# A nanobody against an aldehyde-activating protein

We begin with a 117-residue nanobody whose CDR3 lies against strands and loops of its target, an aldehyde-activating protein from Pseudomonadota. CDR1 and CDR2 touch nearby patches, and the framework meets a helix. Every structure and binding effect here is a model's prediction, presumably a reasonable guess, and none is measured.

Target: MNVTGGCLCKAVRFEIAAAPITARTCWCRLCQYVGAGSATVNVVFPKSAAKVTGSSAVYRCIADSGAHMNRSFCATCGTHLFSEAEERPHLLIVRAGTLDDPEIGKPEMTIWTKTAPSWACFDPALPQHEGPAPPAK

Starting nanobody: QVQLQESGGGLVQAGGSLRLSCKASGITDSIKITTWYRQAPGKERELVALISRDGDKYTVDSVKGRFTISRDNVQNTVYLEMNNLKPEDTAVYYCNALDRWNLGEYWGQGTQVTVSS

The two are predicted to dock like this:
């Protein structure tokens, strides 16, 4: 599978030679800042399968967990594109809205519902979690 | 937790064929993507082919048409069928798995493939 996408102005483009590992709708407060009044759908890919052209701006932060997060966005058009934890360098997280085919980003669950505003709508067919995704075992 | 065991490497003459196997054990239902990498002496590890749990496949251009990746869900094994081997294919081949739940990464120990002219 060859997944493609980029920012609104096309200054940053990507190709990913893999299907997503998973996708999740996240209502944590940080994702709400990215989602402009909504959740962010975060699509997880193997970093090694991704090829990015163009230069994005990066906002570096330390999450409450201590993770060193690099959040990439287009400095020209403002589109948020990626996030990466330095502690998990094998992963690239892509904002579903940047995908040329948004159906590839279909989420498998909704997380951090505890911090969603009262007017948020959730897909009732998907598992919901008040906090982070639970561990598999 | 997932463990990966590669097999099927060896010495082969140019033009020959090998089939590599990557058998997974442990919590194998969690594996979403299995990838074959290779690393030649003095070079960076490079992606060769990958296969998703749903059957989506990718093979890099340099081996396209010669290498085929496949999976057997009953045996929890991913294969790399390598045909028309060239000396340039000489490398240690590594199996890698990415899980969908904990988003972890698992590696095998590698298997040597040597293609003589």
């Amino acid at each position: 599978m060859n997944v493609t996408g980029g920012c609104l102005c096309k200054a940053v483009r990507f190709e990913i030679a893999a299907a997503p590992i998973t996708a999740r709708t996240c209502w944590c407060r940080l994702c709400q800042y990215v989602g402009a009044g909504s959740a962010t759908v975060n699509v997880v890919f193997p970093k090694s399968a991704a090829k990015v052209t163009g230069s994005s701006a990066v906002y570096r932060c330390i999450a409450d967990s201590g993770a060193h997060m690099n959040r990439s966005f287009c400095a020209t058009c403002g589109t948020h594109l990626f996030s990466e934890a330095e502690e998990r360098p094998h992963l690239l997280i892509v904002r579903a809205g940047t995908l040329d085919d948004p159906e590839i980003g279909k989420p498998e669950m909704t997380i951090w519902t505890k911090t969603a505003p009262s007017w948020a709508c959730f897909d009732p067919a998907l598992p919901q979690h008040e906090g982070p995704a639970p561990p598999a075992k | 937790q997932v463990q990966l065991q590669e097999s099927g490497g060896g010495l082969v003459q140019a033009g020959g064929s090998l089939r590599l196997s990557c058998k997974a054990s442990g919590i194998t239902d969690s594996i979403k993507i299995t990838t074959w990498y290779r690393q030649a002496p003095g070079k960076e590890r490079e992606l060769v082919a990958l296969i998703s749990r749903d059957g989506d496949k990718y093979t890099v251009d340099s081996v396209k048409g010669r290498f085929t990746i496949s999976r057997d869900n009953v045996q929890n094994t991913v294969y790399l069928e390598m045909n028309n081997l060239k000396p340039e294919d000489t490398a240690v081949y590594y199996c890698n798995a990415l899980d969908r739940w904990n988003l972890g990464e698992y590696w095998g120990q590698g298997t040597q493939v040597t293609v003589s002219s």

Numbering is sequential along each chain. Each step edits the parent, the best nanobody so far; edited residues are always the binder's, and their partners the target's.

## 1. Lys32→Tyr, Asn102→Tyr, Leu103→Lys

Lys32 rests on the target's Ile21, Asn102 hydrogen-bonds to Arg88 and Ala136, and Leu103 sits against Val44 and Leu91, its backbone bonded to His90. Predicted affinity falls sharply, and the variant cannot be placed reliably. A charge in leucine's hydrophobic site may be costly, but three edits share the blame.

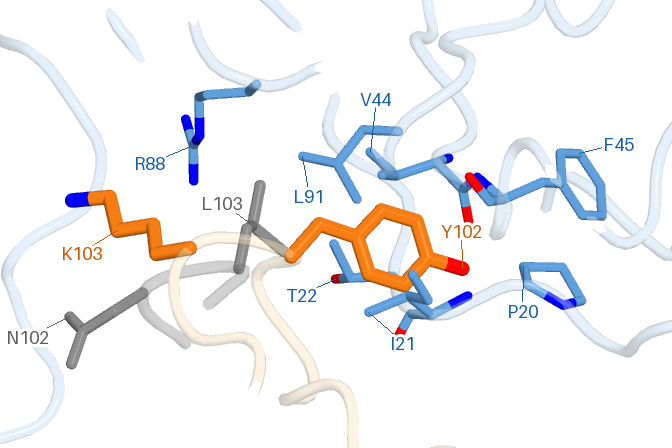
Asn102→Tyr and Leu103→Lys, overlaid on the parent's pose near Val44, Arg88 and Leu91, with old side chains gray, new ones orange and target residues blue. Each close-up shows one of several predicted models, with close polar atoms joined by dashes; the discussion ignores those that don't recur across predictions.

## 2. Ile33→Phe

Ile33, in CDR1, leans on the target's Pro46. The variant scores below the parent, with an uncertain pose. Perhaps the ring is too bulky here.

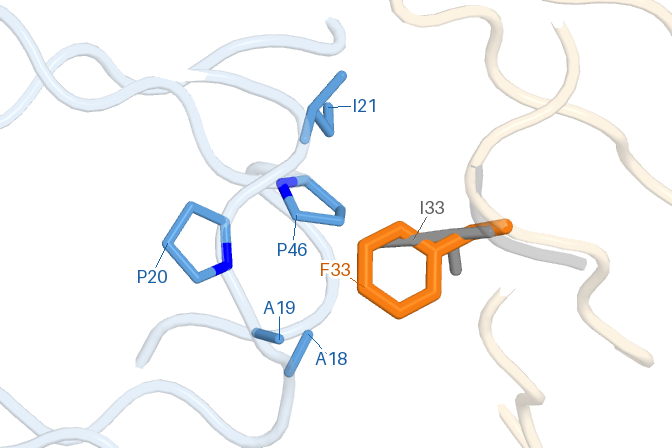
Ile33→Phe near the target's Ile21 and Pro46.

## 3. Tyr58→Leu

Tyr58, in CDR2, covers the target's Ala17. Predicted affinity is much lower with leucine. No dependable complex emerges, so the contacts offer no explanation.

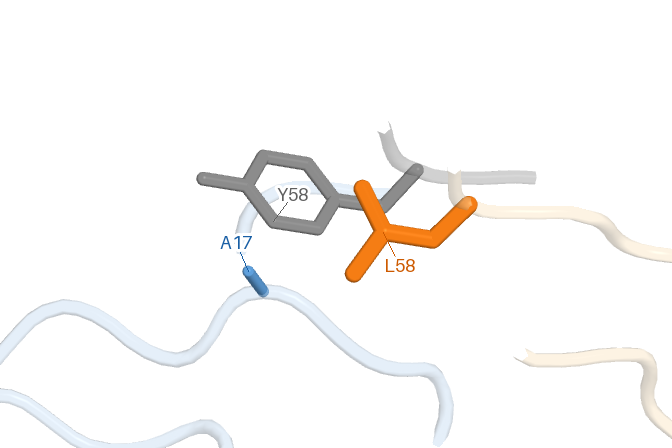
Tyr58→Leu beside the target's Ala17.

## 4. Ile27→Asp, Asp56→Ser

Ile27 touches the target's Lys137, and Asp56 touches Met1. The pair is computed to be unfavorable, and the binding mode becomes unclear. Aspartate could in principle pair with that lysine, but nothing shows it doing so.

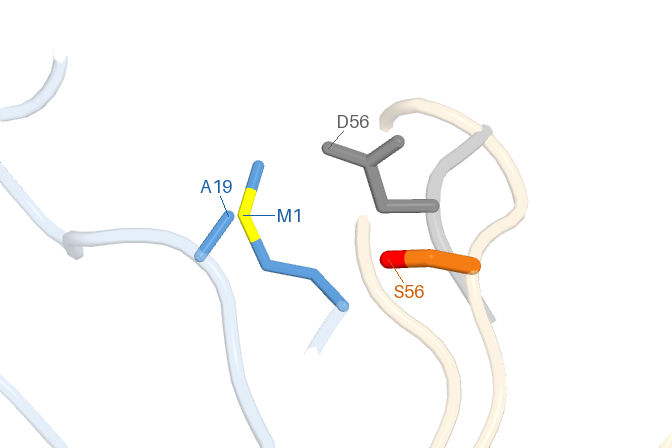
Asp56→Ser near the target's Met1 and Ala19.

## 5. Ile33→Ser, Tyr58→Glu

Both old residues meet nonpolar partners, the target's Pro46 and Ala17 respectively. This design scores far below the parent and finds no convincing fit. Lost hydrophobic contact is a plausible cause, though we cannot separate the edits.

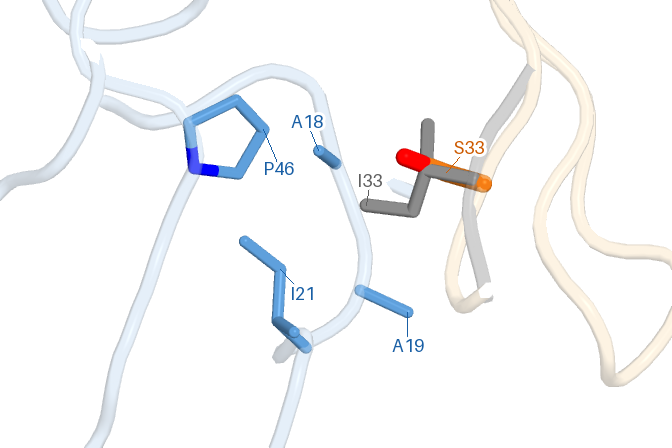
Ile33→Ser, overlaid on the parent's pose near the target's Ile21 and Pro46.

## 6. Trp101→Ala, Glu105→Gln

In CDR3, Trp101 touches the target's Ala136 and bonds through its backbone to Arg24, while Glu105 lies against His90. Predicted affinity falls steeply, with no trustworthy pose. Losing the ring, the charge or both could be responsible.

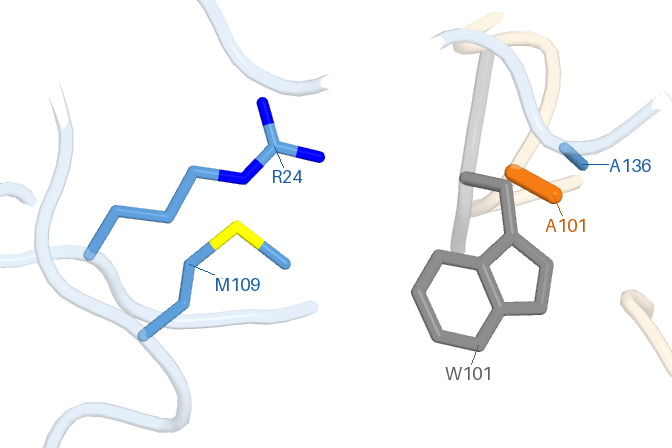
Trp101→Ala, overlaid on the parent's pose near the target's Arg24, Met109 and Ala136.

## 7. Ser52→Glu

Ser52, in CDR2, has no consistent partner on the target. Glutamate is computed to be strongly unfavorable, leaving the complex ill-defined. A longer, charged side chain may crowd the mostly nonpolar loop nearby.

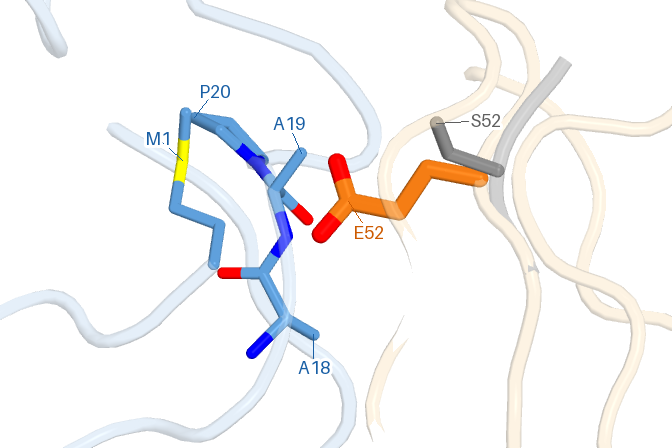
Ser52→Glu, overlaid on the parent's pose near the target's Met1, Ala18, Ala19 and Pro20.

## 8. Asn102→Tyr

Asn102 bonds to the backbone of the target's Ala136, and through its own backbone to Arg88. Predicted affinity rises, and this becomes the parent.

Tyr102 keeps the Arg88 bond and trades Ala136 for Pro134 and Lys137; the binder's Trp101 also shifts from Ala136 to Pro134. Aromatic rings pack well on proline, which may explain the gain. Step 1's loss therefore probably involves its other edits.

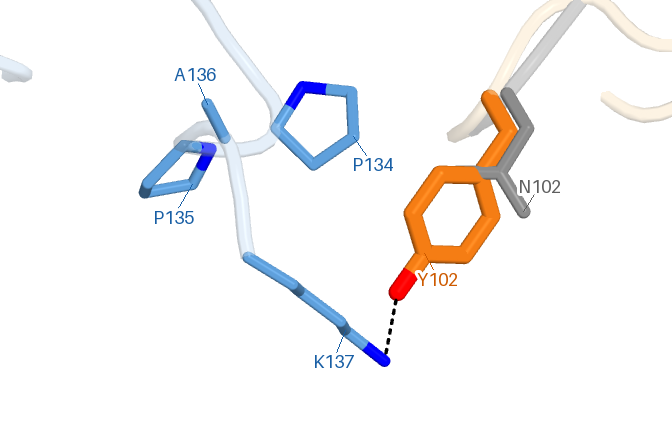
Asn102→Tyr beside the target's Pro134 through Lys137.

## 9. Tyr58→Ser, Glu105→Gln

Tyr58 contacts the target's Ala17, and Glu105 contacts His90. The variant scores far below the new parent, and its placement is unreliable. It shares Gln105 with step 6, but neither step isolates that edit.

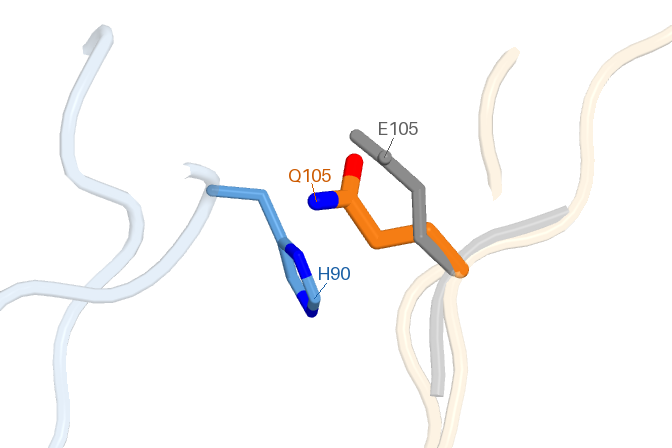
Glu105→Gln, overlaid on the parent's pose beside the target's His90.

## 10. Lys32→Arg, Glu105→Gln

Lys32 now bonds to the backbone of the target's Pro20 as well as touching Ile21; Glu105 still meets His90. Predicted affinity is much lower, with no settled pose. Suspicion of Gln105 grows.

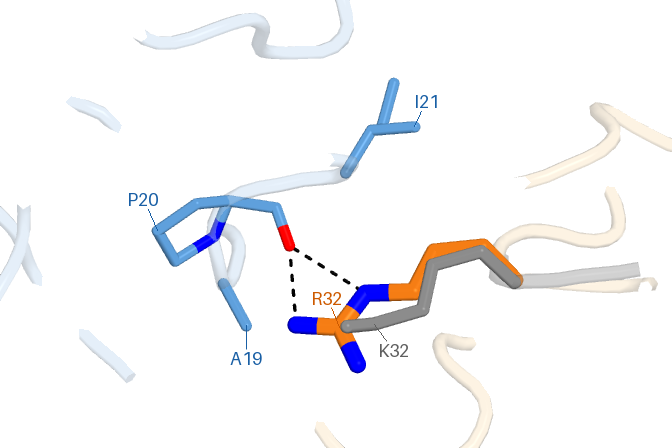
Lys32→Arg near the target's Ala19, Pro20 and Ile21.

## 11. Lys32→Arg, Tyr58→Ser

Lys32 starts against the target's Pro20 and Ile21, and Tyr58 against Ala17. Predicted affinity rises sharply, and both edits are carried forward.

Arg32 lies along Ile21, bonds to its backbone and forms a salt bridge with the target's Glu108. Ser58 still reaches Ala17, so no ring is required there, and the binder's Tyr102 lets go of Lys137. The new charge pair is an attractive explanation, but neither edit is tested alone.

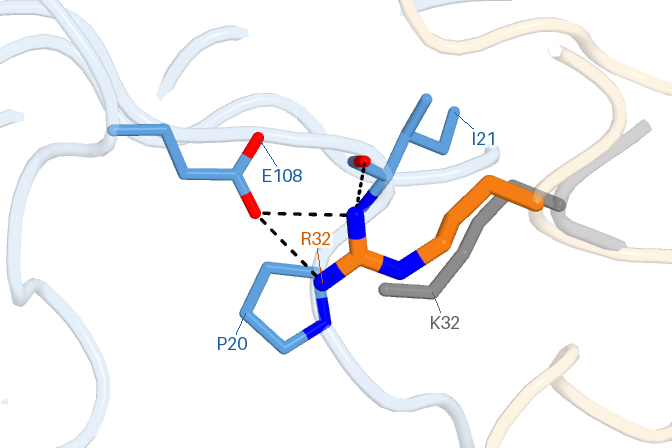
Lys32→Arg with the target's Pro20, Ile21 and Glu108.

## 12. Glu105→Gln

Glu105 remains against the target's His90. By itself, the edit is computed to be strongly unfavorable, and the pose again becomes doubtful. Glutamine has nearly the same shape, so the negative charge probably matters, although no salt bridge is seen. This edit could account for steps 6, 9 and 10.

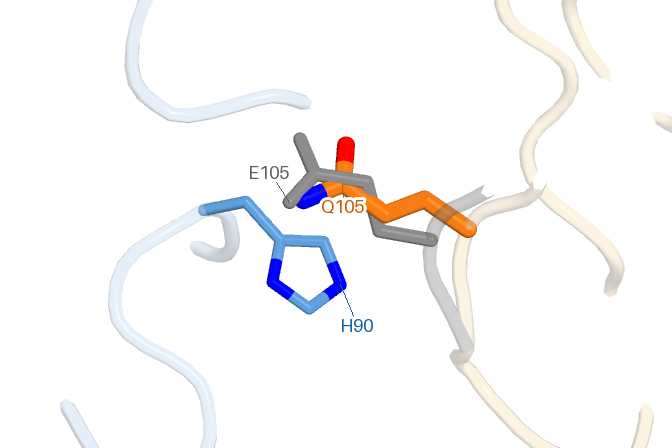
Glu105→Gln beside the target's His90.

## 13. Leu98→Ile, Arg100→Gly, Trp101→Leu

Leu98 touches the target's Ile21, Pro46 and His90. Arg100 touches Ile21 and pairs with Glu108, while Trp101 spans Met109, His129, Ala133 and Pro134. The trio scores above the parent and replaces it.

Ile98 exchanges Pro46 for Leu91, and the binder's Leu103 regains Val44. Gly100 and Leu101 preserve their backbone bonds to Arg24, and Leu101 retains Pro134. A less bulky loop may seat better, though no single edit can claim the credit.

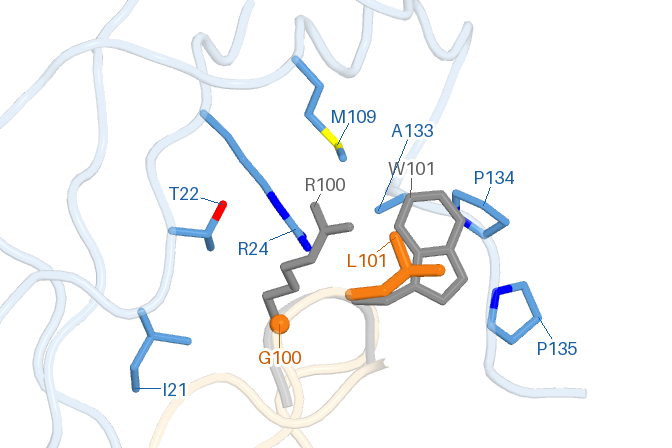
Trp101→Leu and Arg100→Gly near the target's Ile21, Arg24 and Pro134.

## 14. Leu50→Phe

Leu50, in CDR2, rests on the target's Ala18. With phenylalanine, predicted affinity is much lower.

The ring reaches Met1, Ala17, Ala18 and Ala19, and the binder's Ile98 picks up Pro46. However, the binder's Leu47, Asp56 and Ser58 lose Ser48, Ala19 and Ala17 respectively. The bulk seems to push its neighbors off the target.

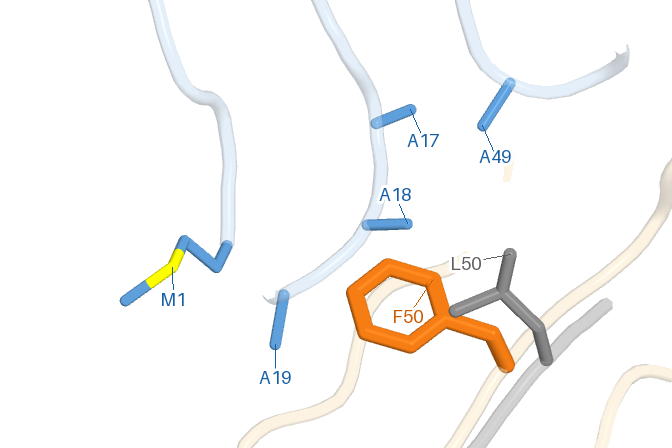
Leu50→Phe among the target's Met1, Ala17, Ala18, Ala19 and Ala49.

## 15. Arg32→Lys, Ser58→Lys, Glu105→Ile

Arg32 engages the target's Ile21 and Glu108, Ser58 meets Ala17, and Glu105 meets His90. Predicted affinity falls a long way.

All three keep those partners, but Lys32 lacks the hydrogen bond to Ile21, and the binder's Asp56 loses Ala19. Removing the charge at 105 is a likely contributor, given step 12.

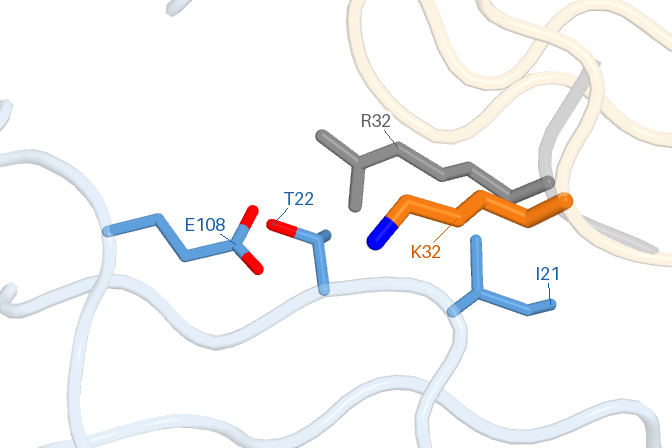
Arg32→Lys with the target's Ile21, Thr22 and Glu108.

## 16. Asp99→Ser

Asp99 only grazes the target's Ile21. The variant scores far below the parent. Serine is equally peripheral, but the binder's Gly100 loses its backbone bond to Arg24, suggesting that aspartate helps hold CDR3 in shape.

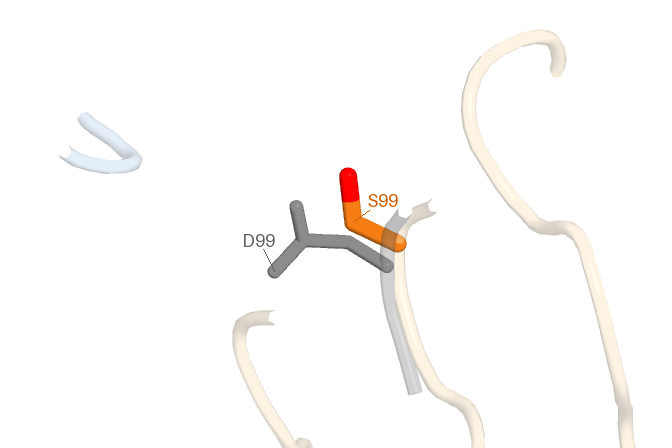
Asp99→Ser, with no target residue close enough to be drawn.

## 17. Leu101→Ala, Tyr102→Phe

Both old side chains rest on the target's Pro134. The pair is computed to be unfavorable. Ala101 moves to Pro135 and Ala136, keeping its Arg24 bond, while Phe102 touches Pro135 and bonds through its backbone to Arg88. Leaving Pro134 may be the cost.

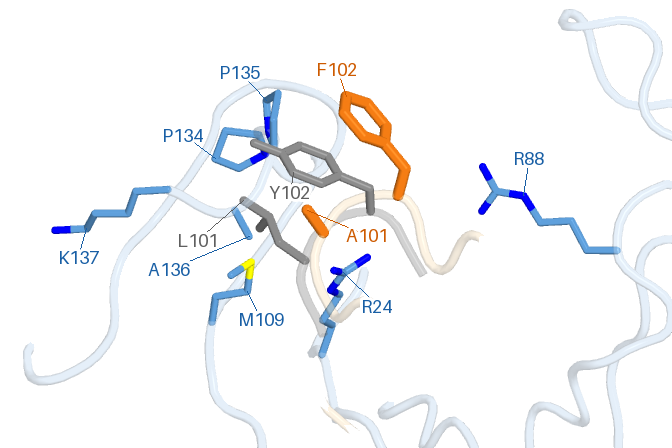
Leu101→Ala and Tyr102→Phe near the target's Arg24, Arg88, Pro134 and Pro135.

## 18. Arg32→Lys, Leu101→Trp, Tyr102→Asn

These edits restore starting residues where the parent contacts the target's Ile21, Glu108, Arg24 and Pro134. Predicted affinity is lower.

Lys32 keeps arginine's interactions, and Trp101 spreads over Met109 and Pro134 through Ala136. Asn102 makes only a backbone bond to Arg88. Losing tyrosine's packing would fit step 8, though the edits are not separated.

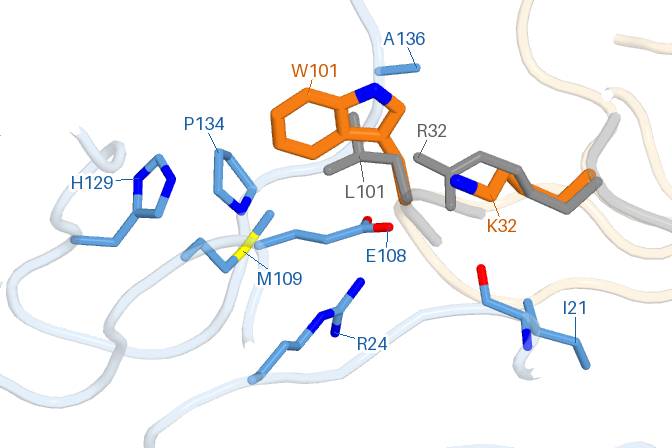
Leu101→Trp and Arg32→Lys near the target's Ile21, Arg24, Glu108 and Pro134.

The best design overall comes from step 13. It carries Lys32→Arg, Tyr58→Ser, Leu98→Ile, Arg100→Gly, Trp101→Leu and Asn102→Tyr, scores far above the start, and has a confidently predicted interface.

Final nanobody: QVQLQESGGGLVQAGGSLRLSCKASGITDSIRITTWYRQAPGKERELVALISRDGDKSTVDSVKGRFTISRDNVQNTVYLEMNNLKPEDTAVYYCNAIDGLYLGEYWGQGTQVTVSS

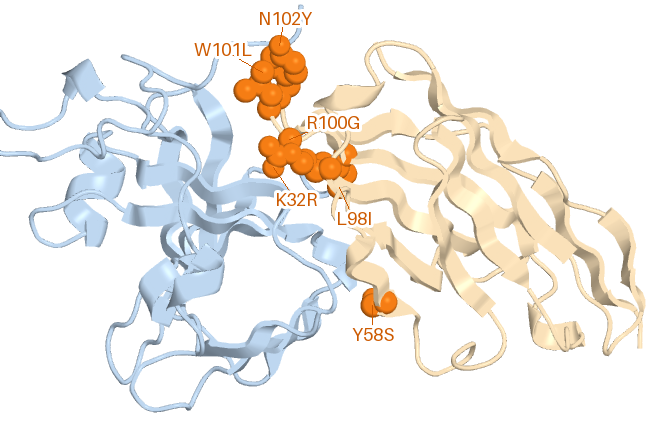
The final complex, with the target pale blue, the binder pale orange and side chains that differ from the start as orange spheres.

So what does this target want? The predictions favor aliphatic side chains at binder positions 33, 98 and 103, covering the target's Ile21, Val44, Pro46 and Leu91. They favor a CDR3 whose backbone bonds to Arg24 and His90, with Leu101 and Tyr102 on Pro134. Around that core, the binder's Arg32 pairs with Glu108, its Leu50 and Ser58 meet the alanine-rich loop, and its framework Tyr37 and Leu47 hold Ser48.

The predictions also favor keeping the binder's acidic Asp99 and Glu105, however modest their contacts look. They argue against phenylalanine at 33 or 50, glutamate at 52 and leucine at 58. In these models, a side chain that touches more of the target can still lower affinity, apparently by displacing its neighbors.